Q: The target is a RimJ/RimL family protein N-acetyltransferase from Paenibacillus.

Target sequence: MESFVIKALDGKKRNEEFPYIVYDKELKKIVGTTRYLRISEQSRNLNIGSTWYSPEVWRTKVNTECKYLLLKFAFEQWEAVRVELITTPDNTRSQKAIERLGAVREGIFRKKYNQRDYIIYSVIDDEWKCVKERLEGFLSDTGTSTRQEVDFMNIRCDCRT

Starting minibinder: VYDDDDYQYVGSFKDDGATLIAILTVKYKDRDPDNEYILVGTVFYYDENGNLIETETIIMIEQ

Modelled complex:
């Protein structure tokens, strides 16, 4: 299975978010979207979230591969020291997926966004090597997986149109 | 925000050596008010010369 994350622009010219569309090379179609959120250059922190996928790629490695590529770029190119992941207390599937990659649960944000509680997890730069090896292990377990680095292409557009 | 102004997402990529452009359009009103986990969008695919190759509807589920 091959997929990659394509950098996209929404209409907001804010340096706080970078949206991506996800292209599945085997299906030859766009299968979802995800983004970096709450980007702080000063703190070298960001969040990965706002993630949506077509049911066509459920039970595939697409989510795992996209997280791998986004974390790899964040730590190895953008030089993040901390990457955050959040989900809600009632989303046990998301909680298990975040924990499986080796993220550390830090607590609960009480009514911080959308009047909802969120569980906050993180991965820090010291942990990236271990998390990277873990994710690479998951991606190779299908026996036919080809490891791929997503080619990010910068496209500028005005989404006000 | 009610209207996040995020109507279009544009990406460029290579597929088998050819450069493609994909535009994912999502309107806030296409969100199911009874199921906040669903977004519906339209994807337009263009070749490098700007010719429309394909259009598809996509349903996405919040992760």
């Amino acid at each position: 299975m091959e997929s990659f994350v394509i950098k996209a622009l929404d209409g907001k010219k804010r340096n706080e978010e970078f949206p991506y569309i996800v292209y599945d090379k085997e299906l030859k179609k766009i299968v979802g979207t995800t983004r970096y959120l709450r980007i702080s250059e000063q703190s070298r922190n960001l969040n990965i979230g706002s993630t949506w996928y077509s049911p066509e790629v459920w039970r595939t490695k697409v989510n795992t591969e996209c997280k791998y590529l986004l974390l790899k770029f964040a730590f190895e190119q953008w030089e993040a020291v901390r990457v955050e992941l959040i989900t809600t207390p009632d989303n046990t599937r998301s909680q298990k997926a975040i924990e499986r990659l080796g993220a550390v649960r830090e607590g609960i944000f009480r009514k911080k966004y959308n009047q909802r509680d969120y569980i906050i997890y993180s991965v820090i730069d010291d942990e990236w090597k271990c998390v990277k090896e873990r994710l690479e292990g998951f991606l190779s377990d299908t026996g036919t997986s080809t490891r791929q680095e997503v080619d990010f292409m910068n496209i500028r557009c005005d989404c006000r149109t | 925000v009610y209207d996040d102004d995020d109507y279009q997402y544009v990406g460029s990529f290579k597929d088998d050596g050819a450069t493609l452009i994909a535009i994912l359009t999502v309107k806030y009103k296409d969100r199911d008010p009874d199921n906040e986990y669903i977004l519906v969008g339209t994807v337009f695919y263009y070749d490098e010369n700007g010719n429309l190759i394909e259009t598809e509807t996509i349903i996405m589920i919040e992760q």

All structures and binding effects here are computed predictions, not experimental measurements.

What do the binder substitutions Glu36Phe and Met60Phe do?

A: The predicted effect is strongly negative, and no reliable pose emerges. Binder Met60 lies against target Gly32, Trp52 and Tyr53, while Glu36 only grazes the target. A rigid ring may not fit where flexible methionine does, though either substitution could be responsible.

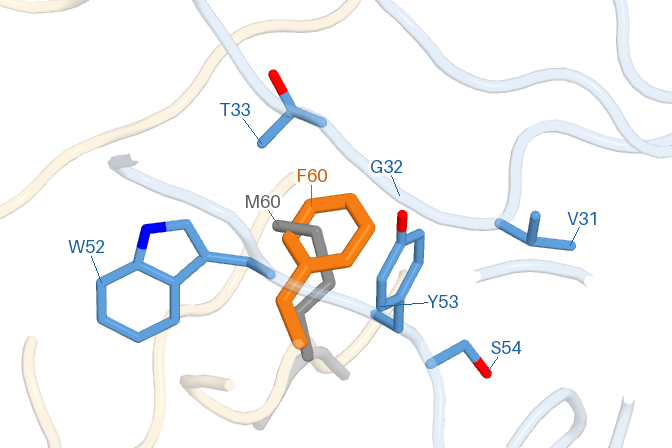
Met60Phe near target Gly32, Trp52 and Tyr53, with the old side chain gray, the new one orange and target residues blue. Throughout, dashed lines are the polar contacts of just the one model drawn; only those that persist from model to model count as bonds in the text.

Q: What about Tyr7Ala with Phe13Tyr?

A: This variant is predicted to be neutral. Binder position 7 has no stable contact either way. Tyr13 keeps target Tyr23, trades Ile6 for Lys25 and Met153, and hydrogen-bonds to Asp151. The pose shifts without net gain, so the starting design remains the current lead.

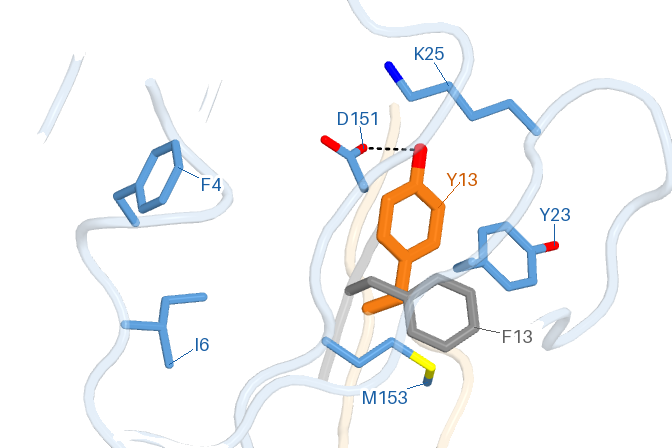
Phe13Tyr among target Ile6, Tyr23, Lys25, Asp151 and Met153.

Q: And Val10Thr with Gln63Val?

A: The calculation shows no real preference. Binder position 10 makes only light contact. Val63 loses packing against target Thr51 but keeps Tyr53 and the backbone hydrogen bond to Thr51, which needs no particular side chain.

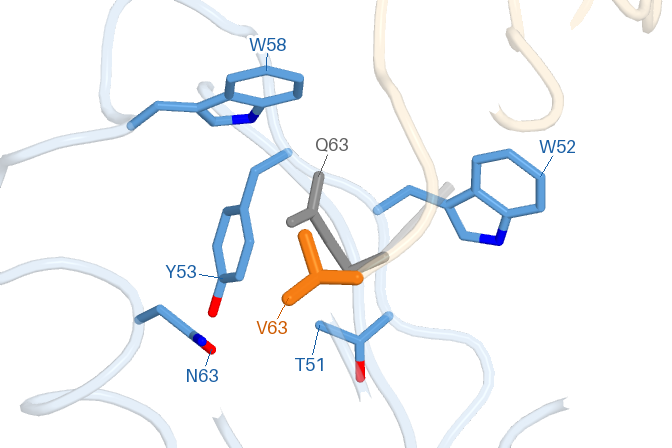
Gln63Val beside target Thr51, Trp52 and Tyr53.

Q: How do Asp6Asn, Leu24Trp and Glu62Asp fare?

A: They are strongly disfavored by the calculation, leaving no dependable pose. In the current lead, binder Asp6 brushes target Lys12, Leu24 meets Ile21, and Glu62 rests on Trp52. Bulky tryptophan could crowd the interface, but its effect is not isolated.

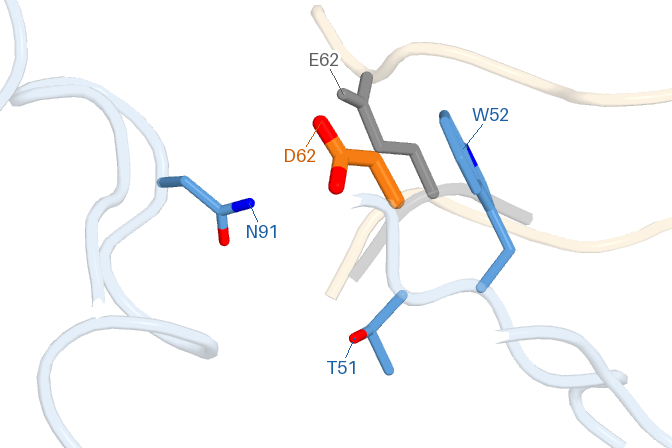
Glu62Asp near target Thr51, Trp52 and Asn91.

Q: What happens with Tyr9Leu and Ile59Met?

A: The predicted effect is positive, making this the current lead. Binder Leu9 gives up tyrosine's hydrogen bond to target Arg35, keeps Ala8, Pro19 and Ile21, and adds Asp10. Met59 settles against target Pro55, and binder Gln8 gains a backbone hydrogen bond to target Gly11. Leucine may suit this largely nonpolar patch, although Met59 could also contribute.

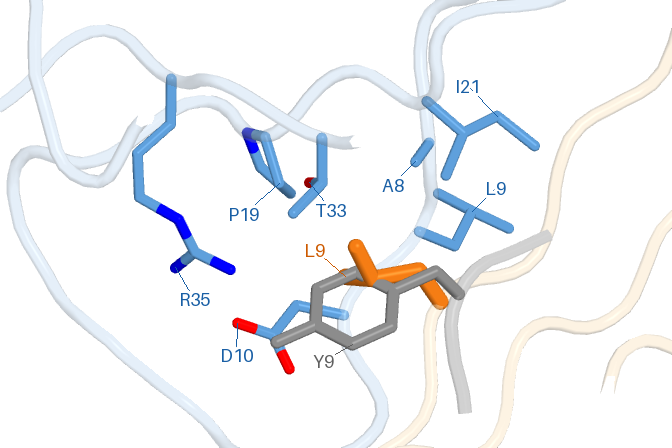
Tyr9Leu among target Ala8, Asp10, Pro19, Ile21 and Arg35.

Q: How about Ala18Lys, Met60Leu and Glu62Lys?

A: Together they are predicted to be neutral. Binder position 18 stays off the interface. Leu60 retains target Gly32, Trp52 and Tyr53, suggesting leucine can stand in for methionine. Lys62 still lies on target Trp52 but forfeits the salt bridge to Arg116.

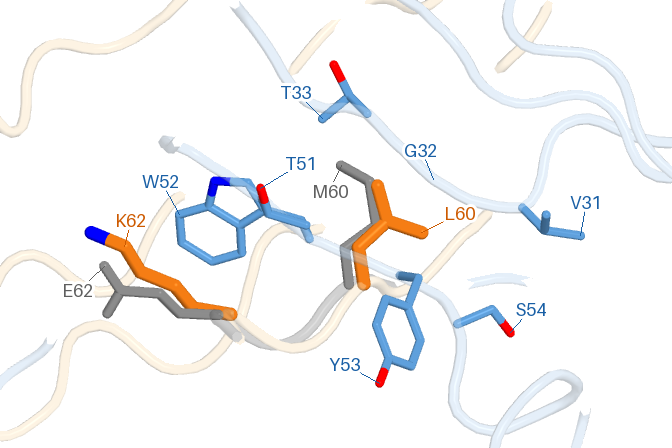
Met60Leu and Glu62Lys around target Gly32, Trp52 and Tyr53.

Q: What comes of Leu9Glu with Val10Lys?

A: The pair is predicted to be deleterious. Binder Lys10 preserves the backbone bond to target Leu9. Glu9 gains a salt bridge to target Arg35 and a hydrogen bond to Thr33, but abandons Ala8, Asp10 and Pro19. Binder Gln8 also loses its backbone bond. The new polar contacts apparently cannot repay those losses.

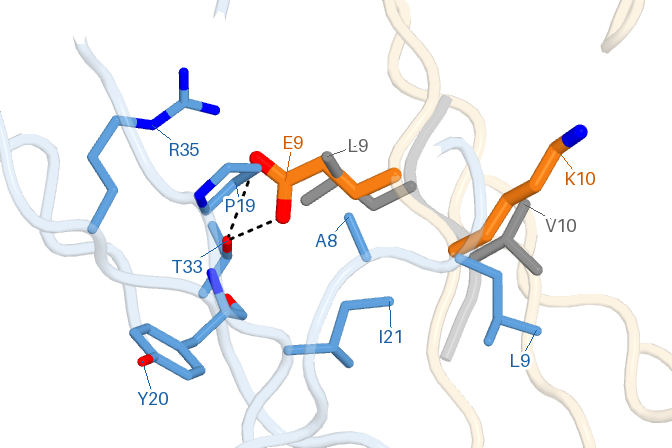
Leu9Glu and Val10Lys near target Leu9, Ile21, Thr33 and Arg35.

Q: And Gly11Ala, Leu39Lys and Met59Thr?

A: This variant is favored by the calculation and becomes the current lead. Binder Ala11 packs against target Ala8 and Ile21, which suggests its methyl group fills space glycine leaves open. Lys39 lies on target Trp52 as leucine does, and binder Tyr28 joins it, while Thr59 only skims target Pro55. The credit cannot be divided among the three.

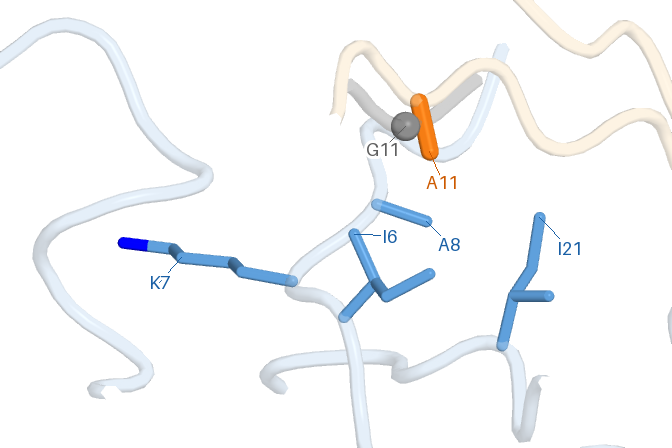
Gly11Ala beside target Ile6, Lys7, Ala8 and Ile21.

Q: What do Asp4Lys and Glu36Pro do?

A: Their predicted effect is strongly negative, with no trustworthy pose. Binder Asp4 and Glu36 make only glancing contact with target Asn114 and Trp58, respectively. Proline lacks a backbone NH and may disrupt the binder's third strand, though the charge reversal could matter too.

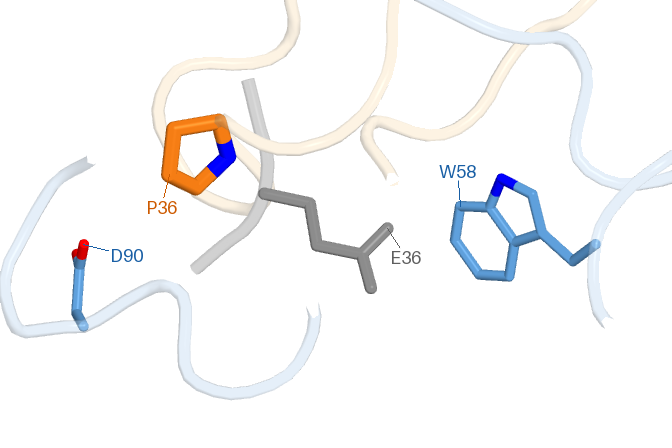
Glu36Pro, overlaid on the earlier design's pose, near target Trp58 and Asp90.

Q: What about Asp4Ala with Ile61Phe?

A: The predicted effect is negligible. Binder Ala4 has no lasting contact. Like isoleucine, Phe61 packs against target Pro55 and Trp58 and keeps the backbone bond to Tyr53, so this site seems to accept either hydrophobic shape.

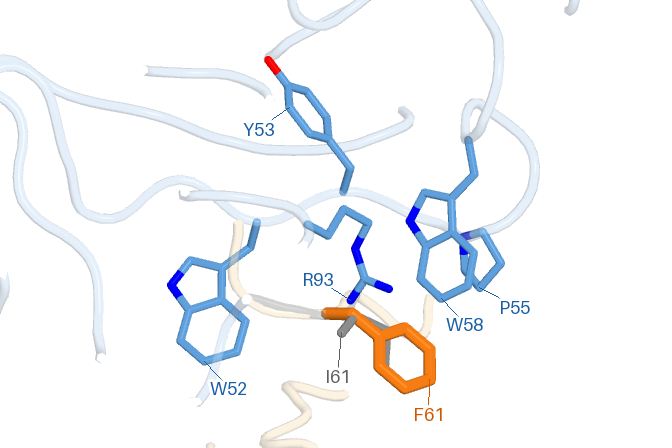
Ile61Phe beside target Tyr53, Pro55 and Trp58.

Q: How do Lys14Phe, Thr55Ile and Glu62Lys compare?

A: They are disfavored by the calculation. Neither new hydrophobic side chain finds a real partner. Binder Lys62 keeps target Trp52 but loses the bonds to Arg116 and Asn91, and binder Tyr28 and Tyr37 leave Trp52. Since Glu62Lys also appears in a neutral variant, it cannot simply take the blame.

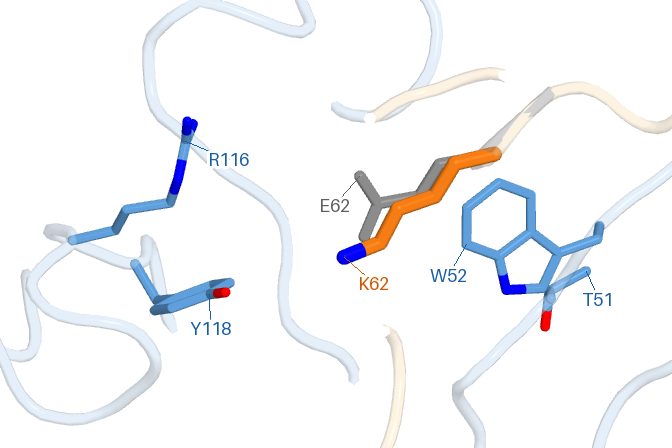
Glu62Lys near target Thr51, Trp52 and Arg116.

Q: And Ser12Lys with Lys39Met?

A: The predicted effect is negative. Binder position 12 still grazes target Ile6, and position 39 still rests on Trp52, so the contacts do not explain the decline.

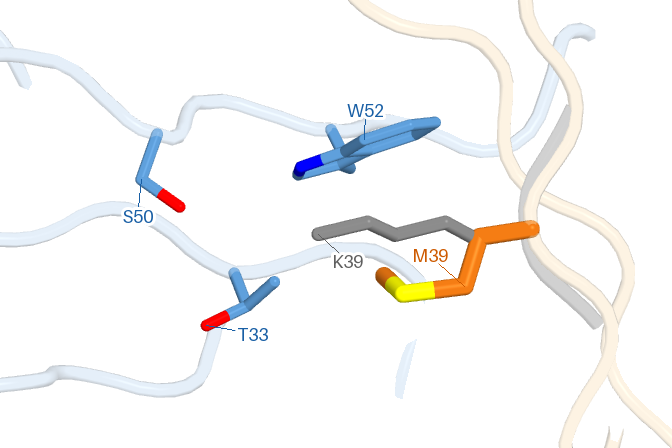
Lys39Met near target Thr33, Ser50 and Trp52.

Q: What happens with Val1Leu, Asp3Leu and Gln8Leu?

A: The variant is predicted to be strongly deleterious, and its pose is unresolved. In the current lead, binder Val1 brushes target Asn114, Asp3 hydrogen-bonds to Ser50, and Gln8 pairs with the Gly11 backbone. Leucine cannot reproduce aspartate's side-chain hydrogen bonding, which is one possible cause.

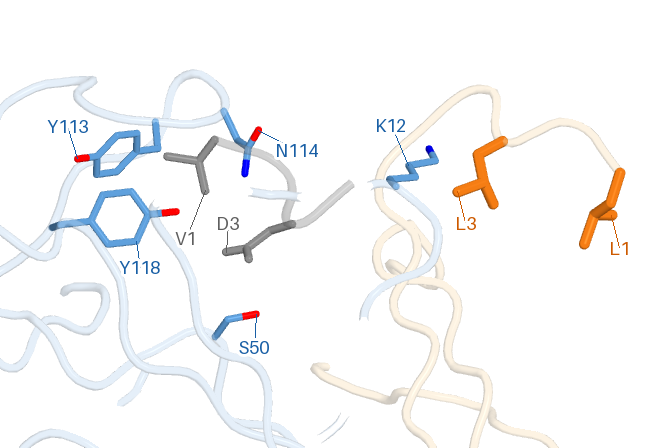
Asp3Leu and Val1Leu, overlaid on the earlier design's pose, near target Ser50 and Asn114.

Q: How about Glu36Arg with Ile58Leu?

A: The calculation disfavors them. Binder Arg36 reaches target Trp58 but brings positive charge close to Arg93. Leu58 keeps target Val31 and swaps Ser54 for Ile30. The pose shifts, and binder Gln8 and Val10 lose their backbone bonds to the target. Repulsion or altered packing could be responsible.

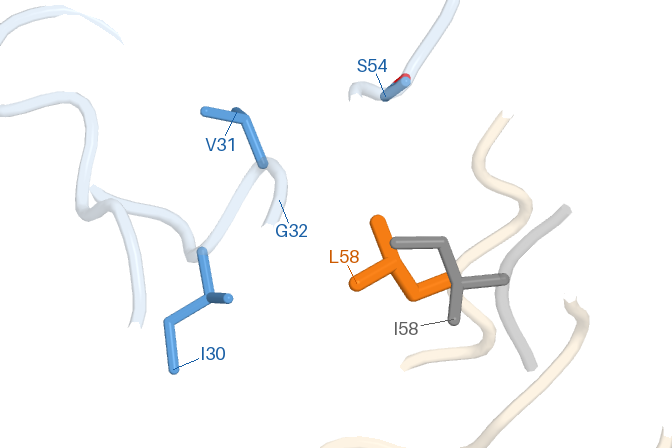
Ile58Leu beside target Ile30, Val31 and Ser54.

Q: And Lys39Trp with Ile58Met?

A: The predicted effect is sharply negative. Binder Trp39 stays on target Trp52, but Met58 loses Val31 and only skims Ile30 and Ser54. The pose moves, pulling binder Leu9 off target Asp10 and Pro19. Isoleucine's branched shape may help seat the strand, though the bulk of Trp39 could also displace it.

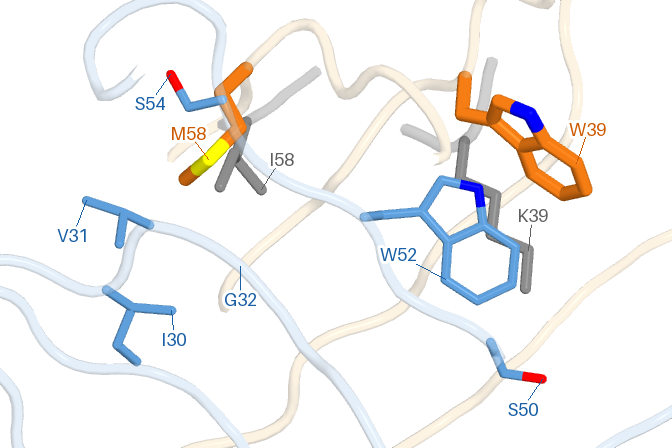
Ile58Met and Lys39Trp near target Ile30, Val31, Trp52 and Ser54.

Q: What do Phe13Met, Lys14Leu and Glu56Lys do?

A: They are heavily disfavored by the calculation. Binder Met13 keeps target Ile6 and Tyr23 but loses Phe4, and binder Asp15 loses its hydrogen bond to Tyr23. Leu14 finds no partner, while Lys56 lies against the like-charged target Lys29. Both the missing ring and the charge reversal are plausible causes.

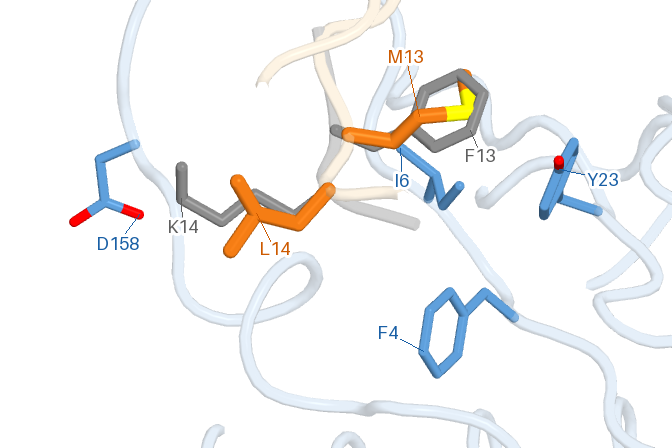
Phe13Met and Lys14Leu near target Phe4, Ile6 and Tyr23.

Q: What about Glu54Arg with Glu62Lys?

A: This variant is predicted to be beneficial and becomes the current lead. Binder Arg54 hydrogen-bonds to the backbone of target Lys28, where glutamate has no steady contact. Lys62 keeps target Trp52 while losing Arg116 and Asn91, but binder Gln63 picks up Asn91 and Trp52. Given the mixed results with Glu62Lys, Arg54 is the likelier contributor, though it is not tested alone.

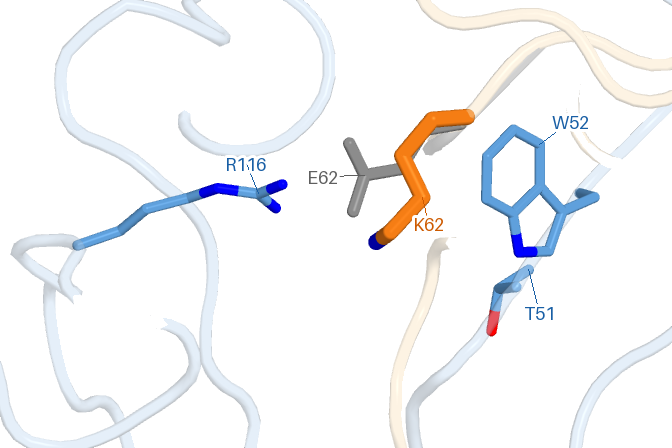
Glu62Lys beside target Thr51, Trp52 and Arg116.

Q: And Glu56Asp with Met60Leu?

A: The prediction is essentially unchanged, so the current lead stands. Binder Asp56 forms a salt bridge with target Lys29, while Leu60 keeps Trp52 and Tyr53 but loses Gly32 and Thr33. The gains and losses may cancel.

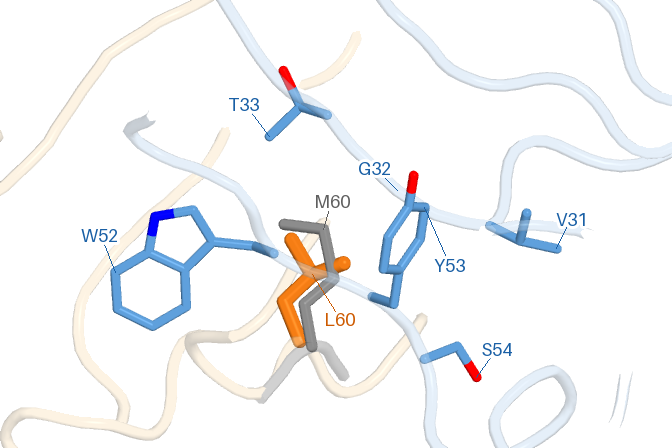
Met60Leu among target Gly32, Thr33, Trp52 and Tyr53.

Q: Which design is best overall?

A: The variant that adds Glu54Arg and Glu62Lys, which also carries Tyr9Leu, Gly11Ala, Leu39Lys and Ile59Thr relative to the start. The calculation strongly favors it over the starting design and models its interface with confidence.

Final sequence: VYDDDDYQLVASFKDDGATLIAILTVKYKDRDPDNEYIKVGTVFYYDENGNLIRTETITMIKQ

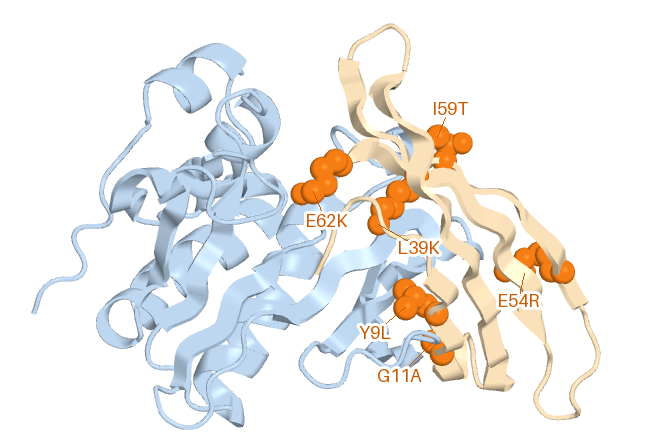
The final complex, with the target pale blue, the binder pale orange and side chains that differ from the start as orange spheres.

Q: What does this target want from a binder?

A: The predictions favor backbone pairing at two places: binder Gln8 and Val10 with target Gly11 and Leu9, and binder Ile61 and Gln63 with target Tyr53 and Thr51.

Along the binder's first strand, they favor Leu9 and a small Ala11 against target Ile21 and its neighbors, and an aromatic ring at 13 against target Tyr23. Along the fourth, they favor isoleucine at 58, methionine or leucine at 60, and isoleucine or phenylalanine at 61. Binder Tyr28, Tyr37, Lys39 and Lys62 gather around target Trp52.

The preferred polar contacts include binder Asp3 with target Ser50, binder Asp15 and Asp16 with target Lys28, and binder Arg54 with that lysine's backbone.

Mostly on the evidence of combined substitutions, the predictions argue against charge at binder position 9, large rings at 24, 39 or 60, proline at 36, positive charge facing target Arg93 or Lys29, and extra hydrophobic side chains with nothing to pack against.